# Reshaping a nanobody against ferrous iron transport protein A

The starting design is a 121-residue nanobody: QVQLQESGGGLVQAGGSLRLSCAASGTISSNYEEGWYRQAPGKEREFVAAISSGGTLYYADSVKGRFTISRDNAKNTVYLQMNSLKPEDTAVYYCAVKVFFGSPRSWLRYWGQGTQVTVSS

Its target is Facklamia ferrous iron transport protein A: MNTLTLNYLRKGESAKILHVYGHADQKKHLTNLGFVPGVYITIISTQEEEMIIKLKGSRLGVSKEFTKNVTIERININEKELVPLSQLMAGSQAKVARVDGEAQFRRRIMDMGITKNAIIDLVKLAPLGDPLEIRVRGYQLSIRKSEADSVQTVVISGGVRHA

Backbone model:
């Protein structure tokens, strides 16, 4: 079980928000920020009094006391559980773990915004699995199956096709 | 949703003055603290000055009498007037807004991008 409070996460870890405890006006402000159940965050740094997190592309400092009031589900990266982007089902969201291939190919993929720790939404999949429509860094783009085969991901939500 | 933009940094000779501005956009709750922090190369970020939503002013001992924090509510802007500048004041200056949630220990903090201040001898 990977359910715990946010204060236990360390730099580089990602998690899904499960619950945020607080008064109603506090929850309204958090809703406006997108700090709500179901949203994914990544820990950028931790210090004694403040944790810096990435939320929907923005960086936010949160106090240690605030983090104790947030329940999360940790997203673990396990090399045996990495899935090529090409094998995700439409509607899935995943985090890029690495891009495989020769340097010239990897540079081209990274220039598209597909870099380690980037969050990818798989928007649409053609009937034969090629091309894939994805959203990354706020942009929607088409990617060939052969390109997506080289992008290793950790699934955040959604499903995986079995080859 | 609060975004902060610093301006007014630059190069100035010792004894001179600069005025930093921090323009805020977005909604700020009724319980907050606006402040300035600085970070010199190789050092930890340190507190410089703050103004509470109630108007109480706070200063680090190292800047008392030389720096003045103020707020223009009509422009949603916080200022740091820096007088009698010393080479030791050289740092990247950051504005920040701390929004409190139910207690002084439970808060979120929005950071600006920083503006460089360099004081030459």
């Amino acid at each position: 079980m990977n359910t715990l409070t946010l204060n236990y996460l360390r730099k580089g870890e990602s998690a899904k928000i499960l619950h945020v405890y607080g008064h109603a006006d506090q929850k309204k402000h958090l809703t406006n920020l997108g700090f709500v159940p179901g949203v994914y965050i990544t820990i950028i740094s931790t210090q004694e009094e403040e944790m810096i997190i990435k939320l929907k592309g923005s960086r936010l400092g949160v106090s240690k006391e605030f983090t104790k009031n947030v329940t999360i589900e940790r997203i673990n990266i396990n090399e045996k559980e990495l899935v090529p982007l090409s094998q995700l089902m439409a509607g899935s969201q995943a985090k890029v773990a690495r891009v495989d291939g020769e340097a010239q190919f990897r540079r081209r993929i990274m220039d598209m915004g597909i870099t380690k720790n980037a969050i990818i939404d798989l928007v649409k999949l053609a009937p034969l699995g090629d091309p894939l429509e994805i959203r990354v860094r706020g942009y929607q783009l088409s990617i060939r199956k052969s390109e997506a085969d080289s992008v290793q991901t950790v699934v955040i939500s959604g499903g995986v096709r079995h080859a | 949703q609060v975004q902060l933009q610093e301006s007014g940094g630059g190069l100035v000779q010792a004894g001179g003055s600069l005025r930093l501005s921090c323009a805020a956009s977005g909604t700020i709750s009724s319980n907050y603290e606006e402040g300035w922090y600085r970070q010199a190369p190789g050092k930890e970020r340190e507190f410089v000055a703050a103004i509470s939503s109630g108007g109480t002013l706070y200063y680090a001992d190292s800047v008392k009498g030389r720096f003045t924090i103020s707020r223009d509510n009509a422009k949603n802007t916080v200022y740091l007037q820096m007088n009698s500048l010393k080479p030791e004041d050289t740092a990247v200056y950051y504005c920040a807004v701390k929004v409190f949630f139910g207690s002084p220990r439970s808060w979120l903090r929005y950071w600006g991008q920083g503006t460089q201040v360099t004081v030459s001898s």

Numbering is sequential along each chain, and residues are the binder's unless assigned to the target. The nanobody docks mainly through its CDR3 loop. W107 and R109 pair backbones with target strand residues S63 and G61, and R109 forms a salt bridge with target E50. F101, L108 and Y110 cover a largely hydrophobic target patch that includes H29, L30, L33, L60, V62 and F66.

Every structure and binding verdict here comes from prediction, not measurement. Each step is compared with the parent, the best design so far.

## Step 1

How do L108I and Y110R rate as a modification to binding?

Result: Beneficial, by prediction, so this becomes the parent. I108 keeps leucine's contacts and adds target L33 and F35, while R110 loses tyrosine's hydrogen bond to target H29. Broader hydrophobic packing may outweigh that loss, though neither replacement is tested alone.

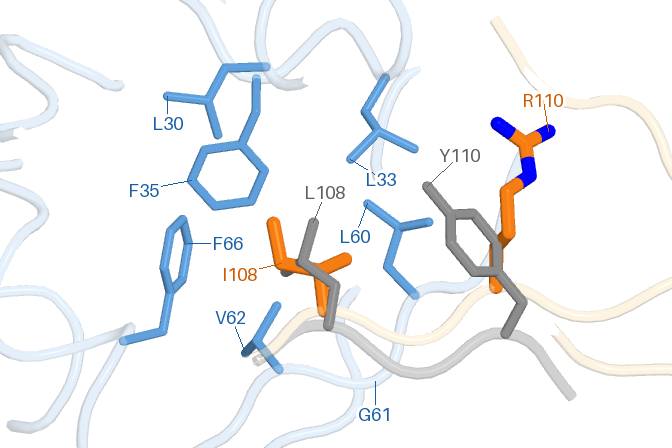
L108I and Y110R near target L33, F35 and L60, with old side chains gray, new ones orange and target residues blue. Each close-up shows one of several predicted models, with close polar atoms joined by dashes; the text follows the consensus of the predictions, so the two can differ.

## Step 2

Plainly, do S103N, W107H and R110I help or harm binding?

Result: They are predicted to harm it. H107 keeps the backbone bonds but leaves target G61 and V62, and I110 leaves target L60. Thinner coverage of the strand may be responsible.

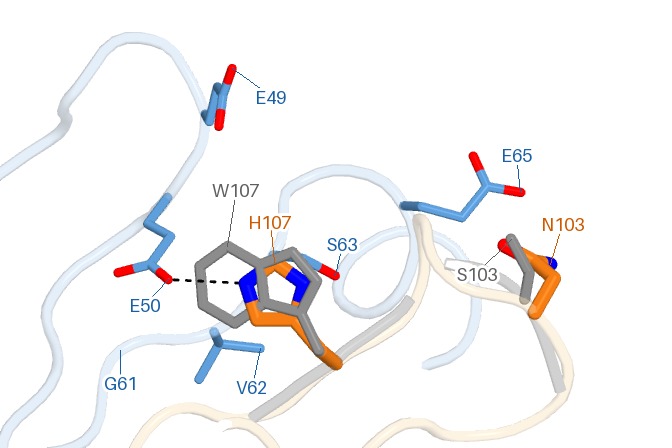
W107H and S103N near target E50, V62, S63 and E65.

## Step 3

True or false: S30I, S103T and R110M would favor binding?

Result: False; predicted binding is about unchanged. In CDR1, I30 gains packing on target D25, Q26 and H29, but M110 only grazes target L33 and L60. Gain and loss may cancel.

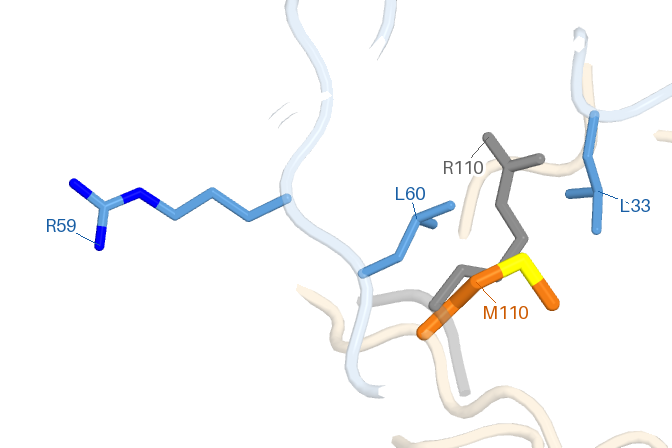
R110M near target L33, R59 and L60.

## Step 4

Would S30L, S106N and R110Y make binding tighter or looser?

Result: Tighter, as modelled, and all three carry forward. L30 settles against target D25, Q26 and H29, while Y110 and I28 also gain that histidine. N106 meets target E65 as serine did. Enclosing the target helix probably helps, though no replacement is isolated.

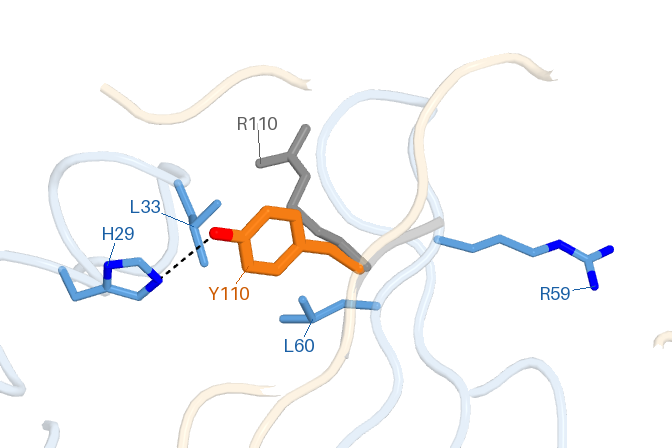
R110Y near target H29, L33 and L60.

## Step 5

How do L30V and I108L rate?

Result: Neutral, by prediction, so the parent stays. The shorter V30 only brushes the target helix, while L108 adds target L60, perhaps compensating.

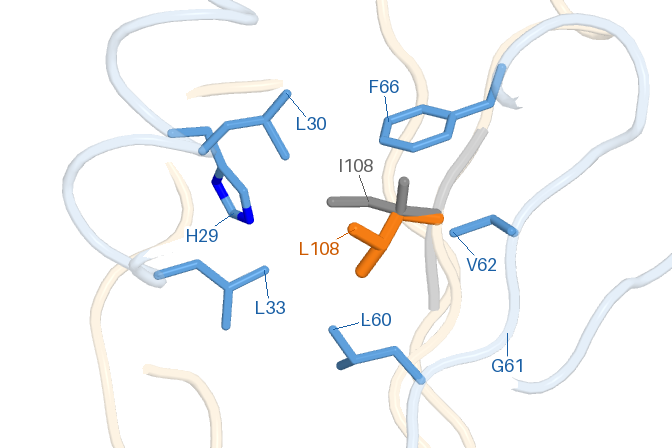
I108L near target L60, V62 and F66.

## Step 6

Does V99Y help or harm binding?

Result: It harms predicted binding. Valine rests on target H29, whereas tyrosine finds no steady partner, and binder L30 loses target D25 and Q26. The ring may be too bulky here.

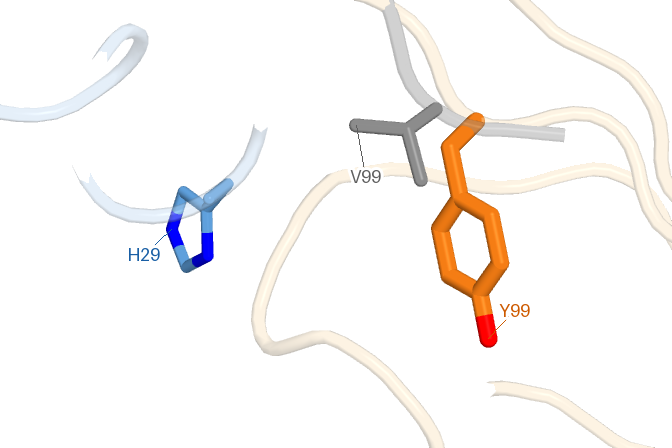
V99Y near target H29.

## Step 7

True or false: R105S, N106E and Y110F would favor binding?

Result: False; they are expected to disfavor it strongly. E106 gains a hydrogen bond to target N69 but places an acid against target E65, suggesting repulsion. S105 keeps its backbone bond while giving up a positive charge, and F110 loses target H29.

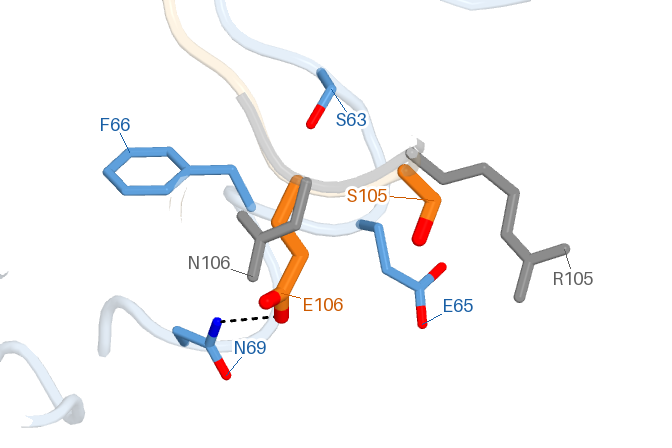
N106E and R105S near target S63, E65 and N69.

## Step 8

Would I28S, G102S and S103M tighten or loosen binding?

Result: Loosen it greatly, as modelled. S102 hydrogen-bonds to target D25 and M103 reaches target H23, but S28 and V99 lose target H29. The new contacts apparently cannot replace the packing around that histidine.

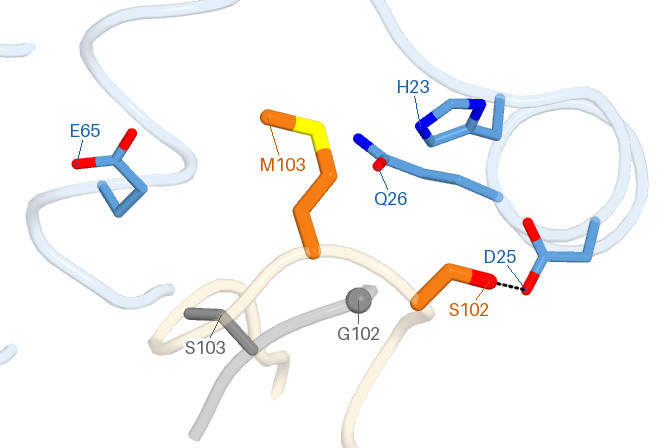
G102S and S103M near target H23, D25 and Q26.

## Step 9

How do L30E, R105L and R109N rate as a modification?

Result: Very harmful, by prediction. E30 leaves the helix, possibly repelled by target D25. N109 trades the salt bridge with target E50 for a hydrogen bond, while L105 keeps its backbone bond. All three make the binder more negative, which probably suits this acidic site poorly.

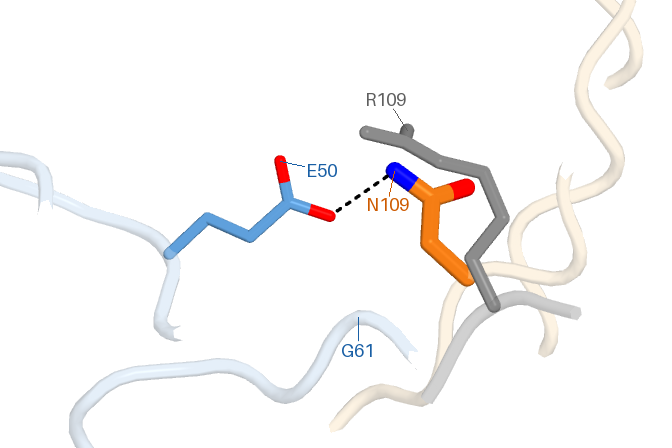
R109N near target E50 and G61.

## Step 10

Plainly, does I28A help or harm?

Result: It harms computed binding. Alanine no longer reaches target H29, and binder L30 and V99 also lose helix contacts. Isoleucine's bulk may brace this whole cluster.

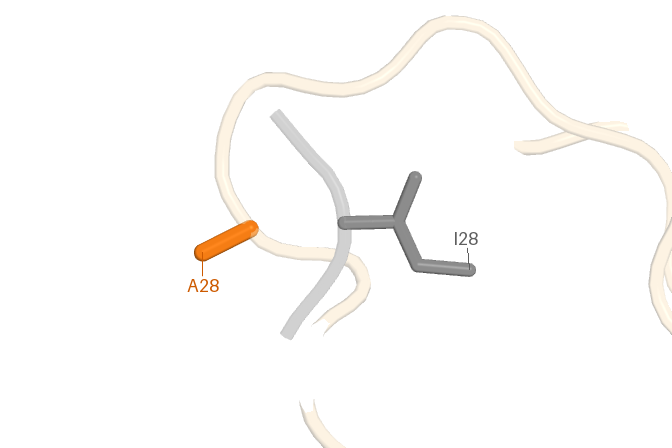
I28A, with the old binder laid onto the new pose.

## Step 11

True or false: L30Y would favor binding?

Result: False; it is predicted to disfavor it. Tyrosine hydrogen-bonds to the backbone of target D25 and still meets target H29, but F101 loses target L30 and F66. Accommodating the ring may disturb neighboring packing.

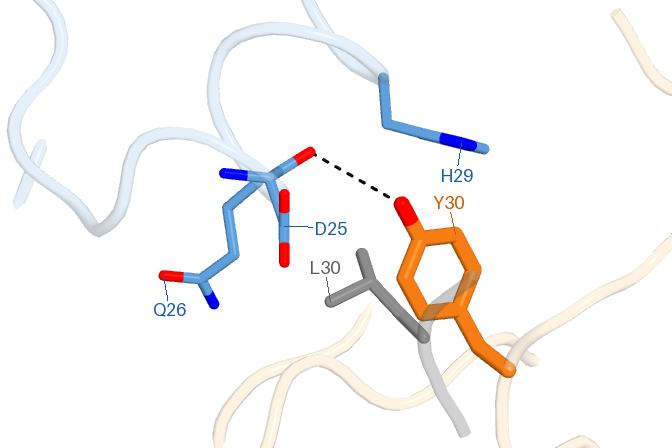
L30Y near target D25, Q26 and H29.

## Step 12

Would the I28N, L30D and R105N variant bind more tightly or more loosely?

Result: More loosely, as modelled. N28 and D30 both lose the target helix, while N105 keeps the backbone bond to target S63. This suggests that the two CDR1 positions prefer hydrophobic side chains.

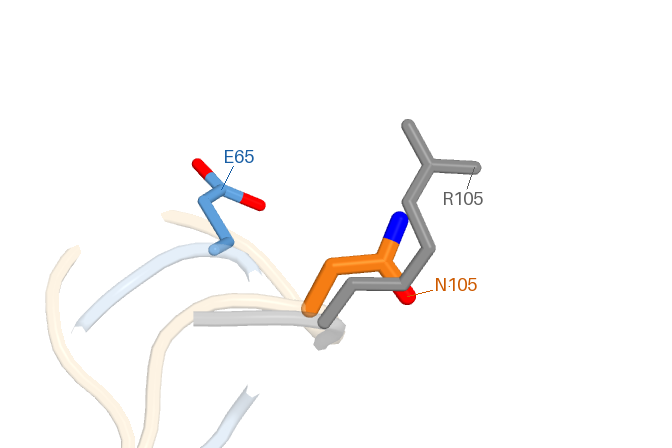
R105N near target E65.

## Step 13

How do V99S, F101T and I108N rate?

Result: Very harmful, by prediction. The parent's three hydrophobic side chains cover target Q26, H29, L30, V62 and F66. Polar replacements plausibly undo that packing, but the variant cannot be placed reliably, so its contacts are unknown.

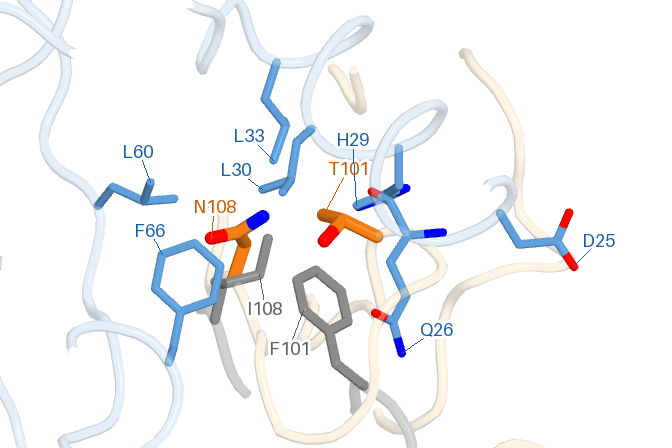
I108N and F101T laid onto the parent's pose, near target Q26, L30 and F66.

## Step 14

Do I108T, R109Y and Y110F help or harm?

Result: Neither, really, in the prediction. T108 retains target V62 and F66. Y109 loses the salt bridge but keeps the backbone pairing, and F110 holds only target L33. New W111 packing on target I52, R59 and L60 may offset the losses.

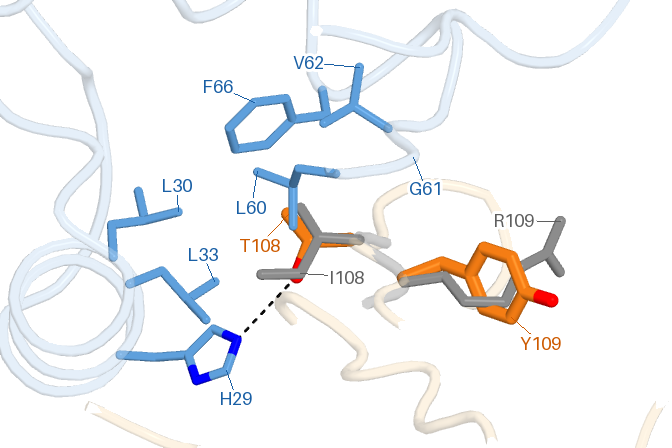
I108T and R109Y near target G61, V62 and F66.

## Step 15

True or false: S103Y and Y110W would favor binding?

Result: False; predicted binding is far weaker. Y103 finds no lasting contact. W110 keeps target L33 and L60 but loses target H29, as does V99. The larger ring may unsettle the fit against the helix.

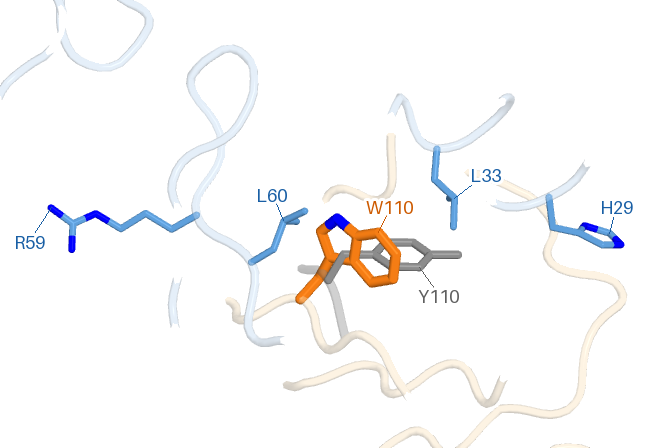
Y110W near target H29, L33 and L60.

## Step 16

Would the F101L variant bind more tightly or more loosely than the parent?

Result: More tightly, as modelled, and it becomes the parent. Leucine gives up target L30, keeps target Q26 and F66, and adds a backbone hydrogen bond to that glutamine. I108 gains target L60, and W111 gains target E50. A smaller hydrophobic side chain may let the loop seat better.

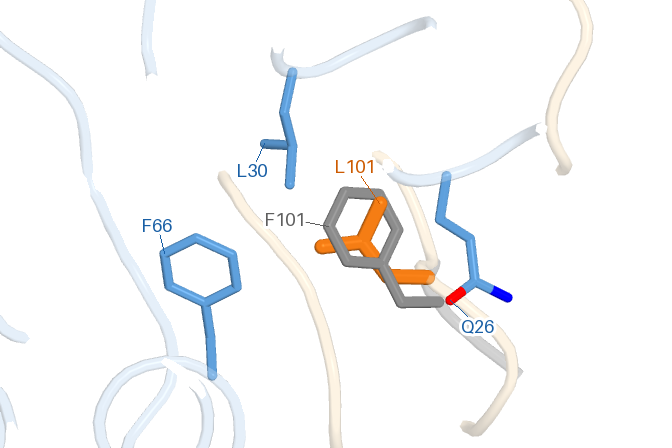
F101L near target Q26, L30 and F66.

## Step 17

How does W107N rate?

Result: Very harmful, by prediction. Asparagine loses tryptophan's packing on target E50, V62 and S63, along with both backbone bonds, and I108 slips off target L60 and V62. The broad ring probably anchors the strand pairing.

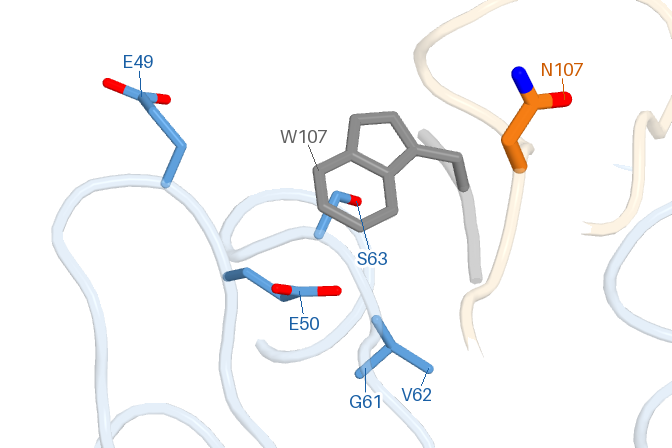
W107N near target E50, V62 and S63.

## Step 18

Does R105S help or harm binding?

Result: Neither, by prediction, so the parent stays. Serine keeps the backbone bond to target S63 and swaps packing on target E65 for a hydrogen bond. The backbone seems to matter more here than the charge.

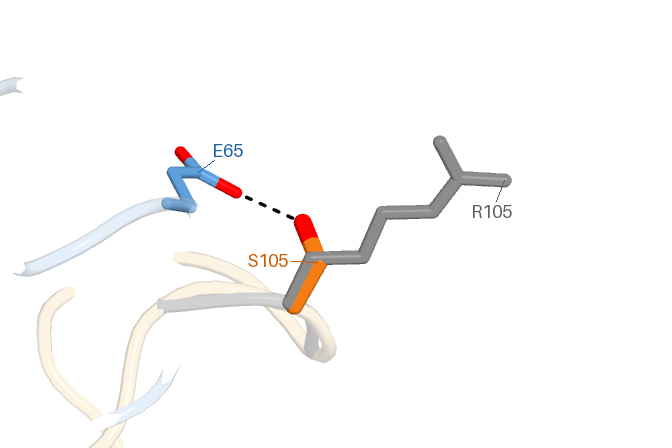
R105S near target E65.

## What this target wants

The best design comes from step 16 and differs from the start by S30L, F101L, S106N and L108I. It is predicted to bind far better, with a confidently modelled interface.

Its sequence is: QVQLQESGGGLVQAGGSLRLSCAASGTISLNYEEGWYRQAPGKEREFVAAISSGGTLYYADSVKGRFTISRDNAKNTVYLQMNSLKPEDTAVYYCAVKVFLGSPRNWIRYWGQGTQVTVSS

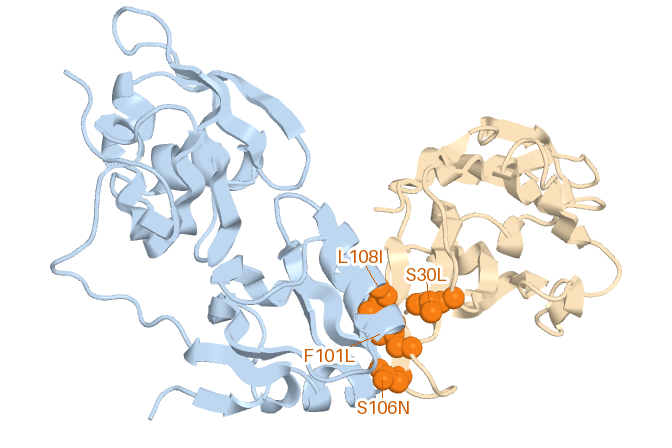
The final complex, with the target pale blue, the binder pale orange and side chains that differ from the start as orange spheres.

Along the target strand, the predictions favor backbone pairing through positions 107 and 109, with tryptophan at 107. R109 and W111 engage target E50, although the salt bridge appears dispensable when other packing grows. Isoleucine at 108 suits target V62 and F66, and leucine or threonine is tolerated in combination with other replacements.

Around the helix bearing target H29, they favor moderately sized aliphatic side chains, namely I28, L30, V99 and L101, together with tyrosine at 110. Position 105 accepts serine as well as arginine.

They disfavor tyrosine at 30 or 99 and smaller side chains at 28 or 107. On the less direct evidence of combined replacements, they also disfavor acids at 30 or 106, tryptophan at 110, and making 99, 101 and 108 polar together.